# Round by round on a restriction-endonuclease-like domain

## The target and the starting pose

The target is a bacterial protein annotated as a putative restriction endonuclease domain-containing protein. Restriction endonucleases are enzymes that cut DNA.

Target sequence: MAAESQCNEAALPYEAGTKGRYTYEDYARLPAGAPYQLIGGELVMAPSPGKRHQKILLKLAIAFERFIENNNSGELFIAPRDVYLAAKETYQPDILFIAGERVEISAEDKVNGAPDLVVEILSPSTAYYDLRKKYKVYEKYGVKEYWIVDPEENSVEVYQLSDGKFVPAARAEGTGVVDSVLLPGFRVKIEDIFKL

The binder is a minibinder of four helices, and this is where it begins.

Starting design: LVTEEQLREAMLREEEFYLDDVRERRDKGMSPDDVLEQLLRENVDFMKKFYLKYGDGPISEEAVELFKKELRELLKKLIKIEEEERRRR

Backbone model:
Amino acid sequence: MAAESQCNEAALPYEAGTKGRYTYEDYARLPAGAPYQLIGGELVMAPSPGKRHQKILLKLAIAFERFIENNNSGELFIAPRDVYLAAKETYQPDILFIAGERVEISAEDKVNGAPDLVVEILSPSTAYYDLRKKYKVYEKYGVKEYWIVDPEENSVEVYQLSDGKFVPAARAEGTGVVDSVLLPGFRVKIEDIFKL
Amino acid sequence: LVTEEQLREAMLREEEFYLDDVRERRDKGMSPDDVLEQLLRENVDFMKKFYLKYGDGPISEEAVELFKKELRELLKKLIKIEEEERRRR
């Protein structure tokens, strides 16, 4: 094999601890509903989310969906739904939005390209990826707005894509309002989503 | 306290990530020297901030300097790989 792949472990989806060698072809052979993302060629398992993560996701998704319906802005999905970005990058963001003029990327089985807006709700097991590899890949492939929601800090930080780079657009911690740049008029009072 | 081994392991897991970042910046016309310095600064800053928040404590100045030294050598290696790839195009 000319590639630097050390291991072709497609036969071990649930026990795979291999680093950096898997592709979408390997990912697609996982059993339906397997709780993995393909990040940098690594099959990264997400444990079942905790109660607080699920409540924040639900509240935020409802807020987004109500706005999007009222404005006919596009399509919203929540995890699990595959987002294919590259041969070694297939993610399941907590919330994703695709603008109406781009809904052709939203296929039945997966999203083929970068959503316009992505939300990731941090957990200790996934925070590194959300803040590093996934951040850079979302930036590279043209996610226009990236929301990082931190349940430990009770904070929301919004980045917008400007000249190929994410720049901070909004932040609130504890209390306050965060506005979307991509969805003008959409705003979230952050204490409402962190309240259990 | 974040250990040198934890930082080294994180760095090695990210080798392909760094190489892709080198490729992207070089494709945009950034010089090899500028790529090295920018990536070094950005990744050292990220690791310090990340481990302060999610680690078992702050990174010692000694561990930061070792990480910076080892990352510099890794980035030099990856830049050479990208230069060879570019010459073959």

Its modelled site centers on a target helix that carries Ala127, Tyr128, Leu131, Arg132, Lys133 and Lys136, a mix of greasy surface and positive charge. Nearby lie the acids Asp150 and Glu153, and Lys165. The binder covers this surface with its second and third helices and with Glu14, in the loop after its first helix. Every structure and every binding effect described here is calculated; none has been tested at the bench.

## The loop and the helices beside it

Round 1 asks what happens when Glu14Ile and Glu16Lys are made together. In the starting design, Glu14 hydrogen-bonds to the target's Tyr128 and forms a salt bridge with its Arg132, while Glu16, at the start of the second helix, pairs with the target's Lys88.

Prediction: the pair is disfavored by the calculation, and the starting design remains the best design so far. The model finds no trustworthy placement for the variant, so new contacts can't be read. A likely reason is charge, since both changes remove an acid that faces a basic target residue, but the two effects can't be separated.

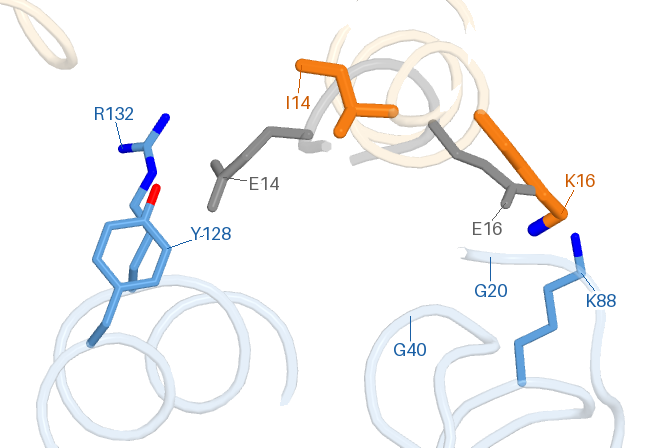
Glu14Ile and Glu16Lys, laid onto the earlier pose, with the old side chains in gray, the new ones in orange and target residues including Lys88, Tyr128 and Arg132 in blue. Dashes in these pictures mark polar contacts in a single prediction; only those that persist from model to model count as bonds in the text.

Round 2 turns to the second and third helices. Can Glu24Phe and Tyr54Arg find new partners? Glu24 has no steady contact with the target, and Tyr54 packs on the target's Ala127.

Prediction: binding is essentially unchanged, and neither change is carried forward. The pose shifts. Phe24 now packs on the target's Asp163, and Arg54 reaches Leu122, Thr126 and Tyr128, with a hydrogen bond to the backbone of Thr126. Meanwhile Glu14 loses its contacts with Tyr128, and Glu16 its salt bridge. The gains and losses may simply offset each other.

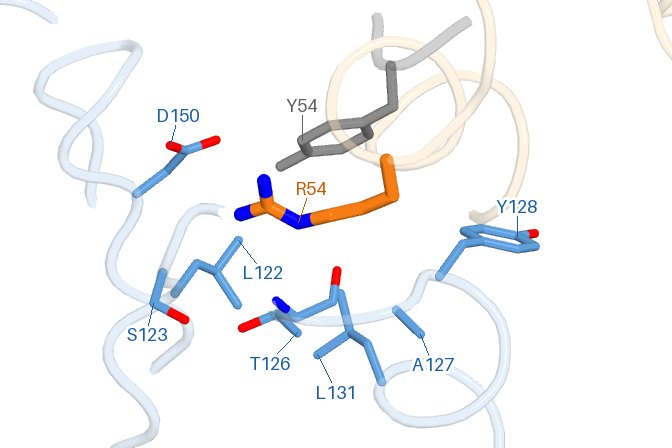
Tyr54Arg, near target residues Leu122, Thr126, Ala127 and Tyr128.

Round 3 returns to the loop: what does a basic residue do there, in Glu14Arg, when Tyr54Phe is made alongside it? Glu14 still touches the target's Tyr128 and Arg132, and Tyr54 still rests on Ala127.

Prediction: the combination is harmful, and it is set aside. Again the variant has no reliable pose. Arg14 would put a positive charge where an acid had faced Arg132, so repulsion is a plausible cause, though Tyr54Phe could contribute.

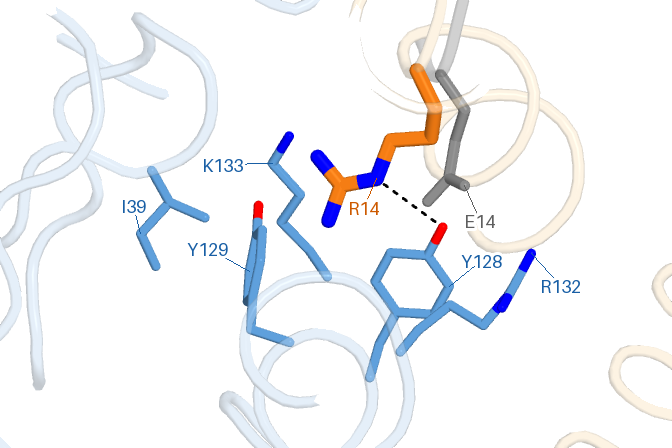
Glu14Arg, near target residues Tyr128, Arg132 and Lys133.

Round 4 tests two modest swaps, Arg25Lys on the second helix and Phe46Tyr on the third. How much do they matter? Arg25 sits near the target's Lys136 and Lys165, like charges all. Phe46 packs on Tyr128, Leu131 and Arg132.

Prediction: the pair is expected to impair binding, so the best design so far stands. No dependable pose emerges. Arg25Lys keeps the positive charge, whereas Phe46Tyr adds a polar hydroxyl to a ring in a partly greasy contact. That may be the cost, but this round doesn't isolate it.

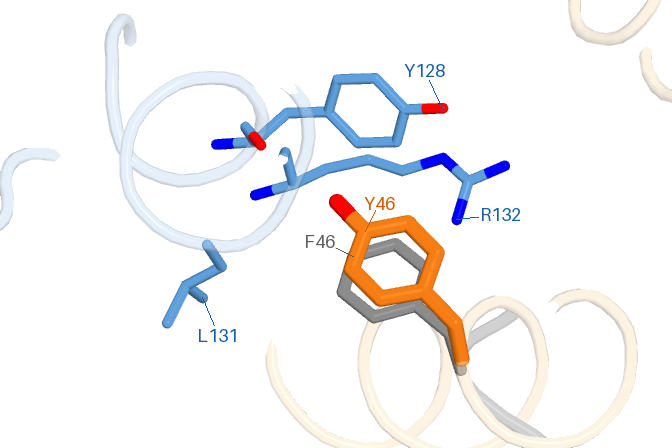
Phe46Tyr, laid onto the earlier pose, near target residues Tyr128, Leu131 and Arg132.

## The fourth helix, then the loop

Round 5 looks away from the contact surface. Do Arg72Lys and Glu83Lys, both on the fourth helix, alter anything? Neither original residue has a steady contact with the target.

Prediction: the two changes together are harmless, with binding about the same, and they are not kept. Lys72 and Lys83 make no steady contacts either, which fits the lack of effect.

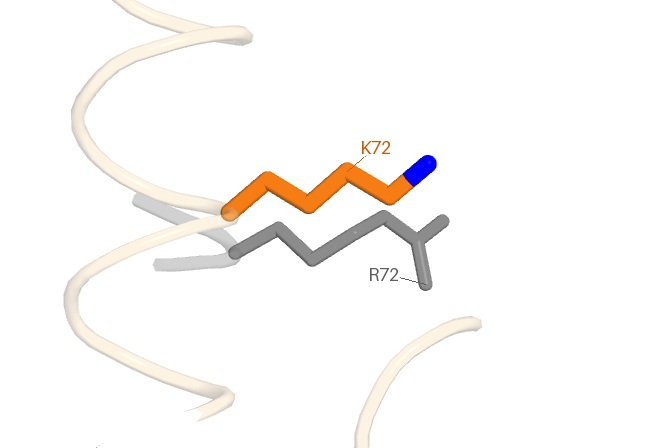
Arg72Lys, with no target residue close enough to be drawn.

Round 6 makes one change alone, Glu14Val. What does the loop do with a small, greasy side chain in place of the acid that holds Tyr128 and Arg132?

Prediction: binding is reduced, and Glu14 stays. The variant's pose is not reliable enough to show what Val14 touches. With no partner change to share the blame, the result points to position 14 itself. Valine can neither pair with Arg132 nor hydrogen-bond through its side chain, which probably explains the loss.

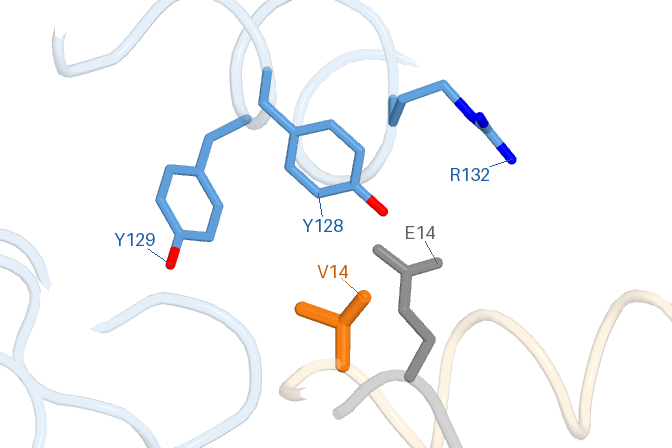
Glu14Val, near target residues Tyr128, Tyr129 and Arg132.

## The first turns of the second helix

Round 7 asks whether an acid can replace an aromatic ring, in Phe17Asp, made together with Pro32Ile. Phe17 packs on the target's Arg132, Lys133 and Lys136. Pro32, on the third helix, has no steady contact.

Prediction: a large gain, and both changes are carried forward in a new best design so far. Asp17 forms a salt bridge with Lys133 and still packs on Lys133 and Lys136. Elsewhere Asp20 pairs with the target's Lys140, while Glu16 loses Lys88. Negative charge suits this lysine-rich stretch, a likely reason for the gain, although Ile32, which touches nothing steadily, could also help indirectly.

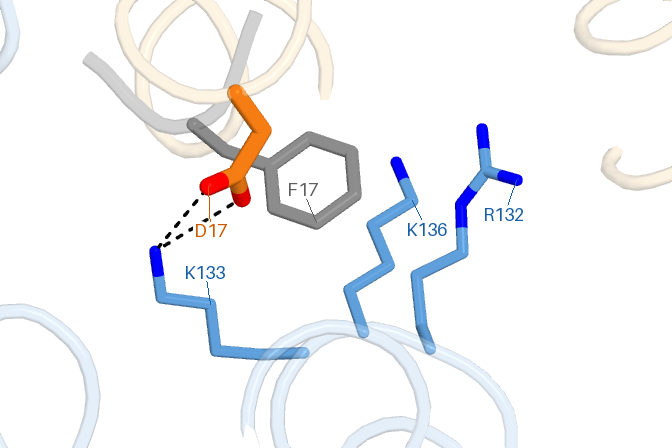
Phe17Asp, near target residues Arg132, Lys133 and Lys136.

Round 8 builds on that design. What follows from Leu19Arg and Phe46Tyr? Leu19 packs on the target's Tyr14, and Phe46 still covers Tyr128, Leu131 and Arg132.

Prediction: binding is strongly reduced, and neither change is kept. The model gives no pose worth interpreting. Both changes add polarity where the binder had greasy contact, a reasonable suspicion for the loss, but the share of each is unknown.

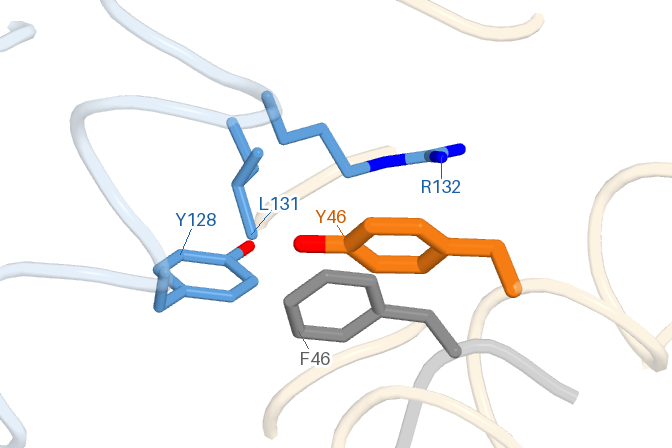
Phe46Tyr, near target residues Tyr128, Leu131 and Arg132.

## The first helix and the N-terminus

Round 9 is a single, conservative swap on the first helix. Is Met11Leu neutral? Met11 has no steady target contact at this stage.

Prediction: the change is harmful, and Met11 remains. Leu11 has no steady contact either, but the pose shifts. Glu14 exchanges its salt bridge with Arg132 for one with Lys133, and Arg13 loses its salt bridge with the target's Glu42. The effect seems to be indirect, and the contacts don't show why so similar a side chain causes it.

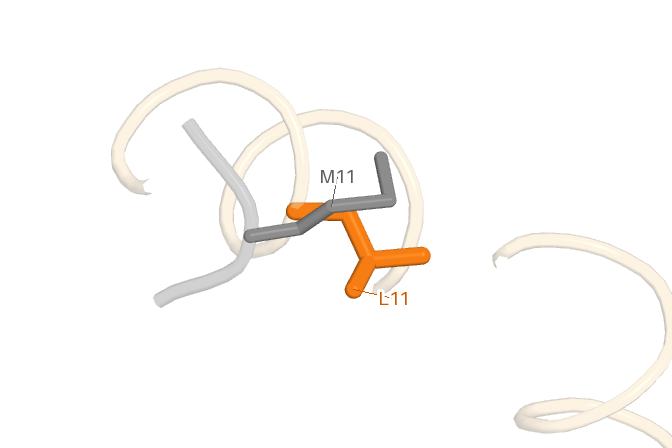
Met11Leu, with no target residue close enough to be drawn.

Round 10 goes to the very first residue. What does Leu1Gly do, when Leu1 has no steady contact to lose?

Prediction: this change alone is helpful, and Gly1 is carried forward. The backbone of Gly1 hydrogen-bonds to the target's Glu9. The pose shifts too, so that the binder's Leu7 and Met11 pack on Tyr128 and its Tyr18 hydrogen-bonds to Arg132, while Met47 lets go of Tyr128. Losing a bulky side chain may let the terminus sit closer to the target.

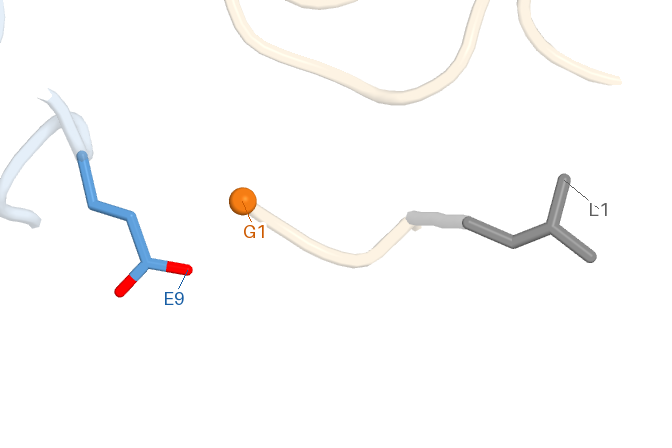
Leu1Gly, with the old binder laid onto the new pose, near target residue Glu9.

Round 11 combines Val2Pro with Glu14Tyr. How do the terminus and the loop respond? Val2 packs on the target's Ala10 and Leu12, and Glu14 holds Tyr128 and Arg132.

Prediction: a large loss, so both original residues stay. No clear pose is available. Tyrosine is polar but lacks the negative charge that faced Arg132, one likely factor, and Val2Pro may add to the damage.

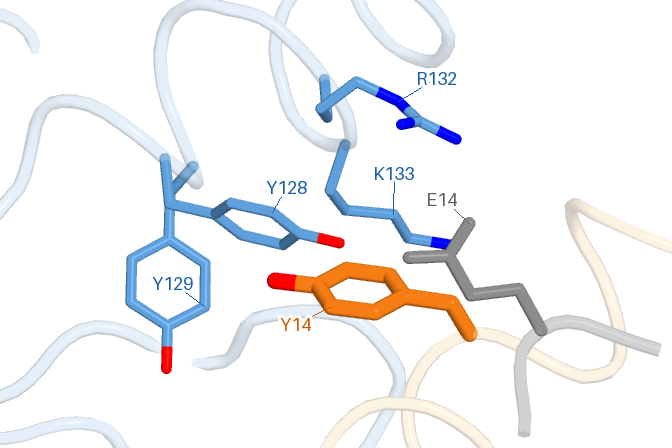
Glu14Tyr, near target residues Tyr128, Arg132 and Lys133.

## Around the basic helix

Round 12 asks what Asp20Ser and Ile81Lys do together. Asp20, on the second helix, has a salt bridge with the target's Lys140. Ile81, on the fourth, has no steady contact.

Prediction: binding is improved, and both changes are carried forward. Ser20 only grazes Lys140, and Lys81 contacts nothing steadily. In return, Glu14 adds a salt bridge with Lys133, and Leu7 packs on the target's Leu12. These gains may outweigh the lost pairing, but the contacts don't fully explain the result or divide the credit.

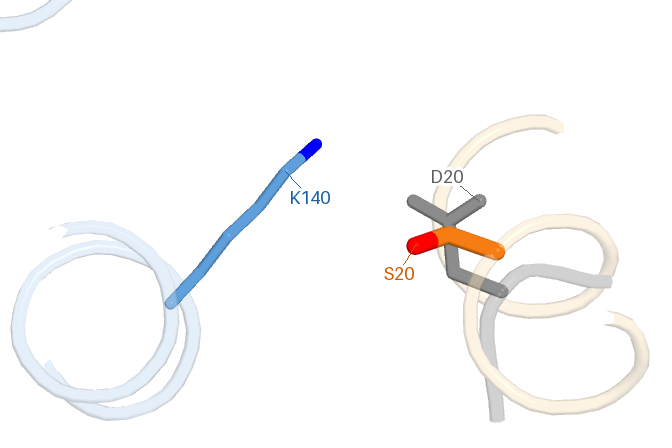
Asp20Ser, near target residue Lys140.

Round 13 tries Glu14Arg with nothing else changed. What happens when Glu14 is now paired with both Arg132 and Lys133?

Prediction: the change is strongly disfavored by the calculation, and Glu14 stays. Arg14 makes only marginal contact with the target's Lys19 and Tyr128, and the binder's Leu7 and Ala10 come off the target's Leu12. A positive side chain among positive neighbors is the probable trouble.

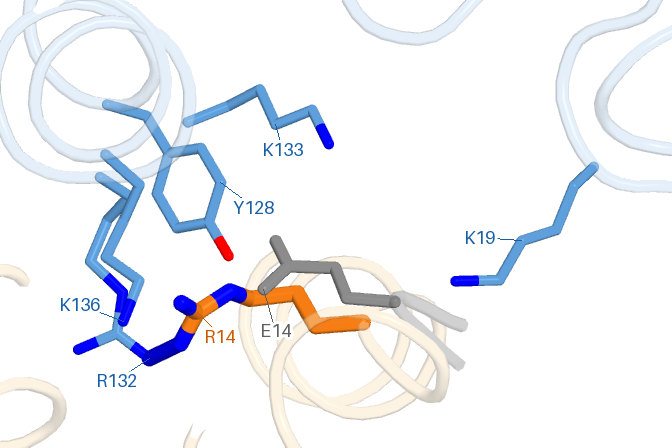
Glu14Arg, near target residues Lys19, Tyr128, Arg132 and Lys133.

Round 14 places two aromatics, Glu14Tyr and Asn43Tyr. Can their rings make up for what Glu14 does? Asn43, on the third helix, hydrogen-bonds to Arg132.

Prediction: the pair is predicted to impair binding badly, and it is dropped. There is no shortage of new contacts. Tyr14 packs on Gly40, Tyr129 and Lys133 and hydrogen-bonds to the target's Glu42, while Tyr43 both packs on and hydrogen-bonds to Arg132. Yet the pose shifts, and the terminus loses its hold on Glu9, Ala10 and Leu12. Losing the acid's charge pairing is a likely part of the cost.

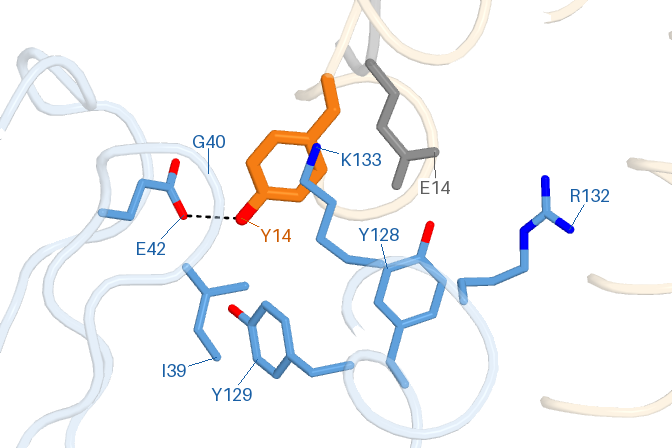
Glu14Tyr, near target residues Gly40, Glu42, Tyr129 and Lys133.

## The outer part of the second helix

Round 15 asks whether two acids can be given up at once, in Asp21Ser and Glu24Phe. Asp21 has a salt bridge with the target's Lys136, and Glu24 has one with its Lys165.

Prediction: a clear gain, and both changes join the best design so far. Ser21 has no steady contact, but Phe24 packs on Gly164 and Lys165. Glu14 picks up a salt bridge with Lys136, and the binder's Lys28 one with Asp163. Gly1 loses its hydrogen bond to Glu9. The broad ring of Phe24 may gain more from packing than Glu24 did from its charge, though Asp21Ser could matter as well.

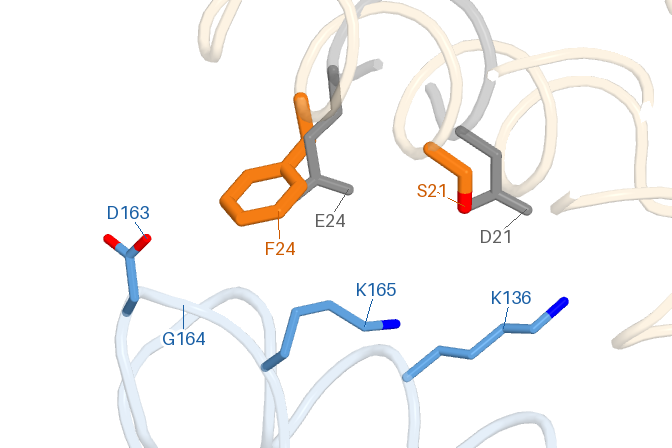
Glu24Phe and Asp21Ser, near target residues Lys136, Asp163, Gly164 and Lys165.

Round 16 puts the acid back with Phe24Glu and adds Glu15Ser. Does position 24 care? Phe24 packs on Gly164 and Lys165, and Glu15 has no steady contact.

Prediction: binding is much reduced, and neither change is kept. The variant has no well-defined pose. Loss of the ring's packing surface is a sensible explanation, but Glu15Ser came along and may share the blame.

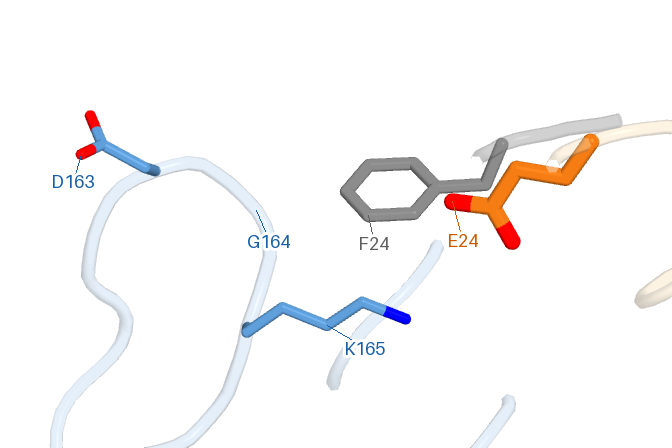
Phe24Glu, near target residues Asp163, Gly164 and Lys165.

## The whole interface

The overall best is the design from round 15, with a large predicted gain over the start. It carries Leu1Gly, Phe17Asp, Asp20Ser, Asp21Ser, Glu24Phe, Pro32Ile and Ile81Lys.

Final design: GVTEEQLREAMLREEEDYLSSVRFRRDKGMSIDDVLEQLLRENVDFMKKFYLKYGDGPISEEAVELFKKELRELLKKLIKKEEEERRRR

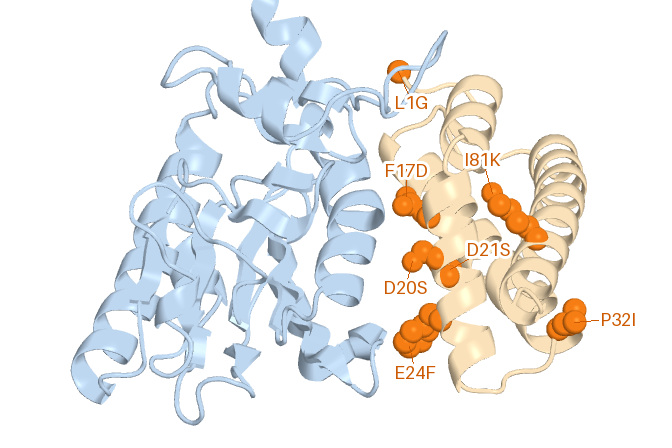
The whole final complex, with the target in pale blue, the binder in pale orange and the side chains that differ from the start as orange spheres.

## What this target wants from a binder

The predictions favor, above all, an acid at binder position 14, facing the target's Tyr128, Arg132 and nearby lysines. Valine and arginine are each disfavored there on their own, and isoleucine and tyrosine fail in company. New contacts don't rescue the tyrosine.

On the third helix, Phe46 and Phe50 cover the greasy side of Tyr128, and Lys53 pairs with Asp150 and Glu153. Tyrosine at 46 does poorly twice, though never alone; Phe50 and Lys53 are untested. Tyr54 looks more flexible, since arginine there, alongside Glu24Phe, leaves binding unchanged.

The second helix wants charge in the right place rather than everywhere. Asp17 pairs with Lys133 and arrives with a large gain, yet serines at 20 and 21 arrive with gains even as salt bridges vanish. At 24, an aromatic ring over Gly164 and Lys165 looks best in the later design, but it made no difference earlier, and its partner changes keep the credit uncertain.

At the N-terminus, a small first residue helps, with Val2 and Leu7 as greasy contacts behind it. Met11 is best left alone. The fourth helix offers little direct leverage. What to avoid most is positive or uncharged side chains at 14, and polar groups pushed into the greasy contacts.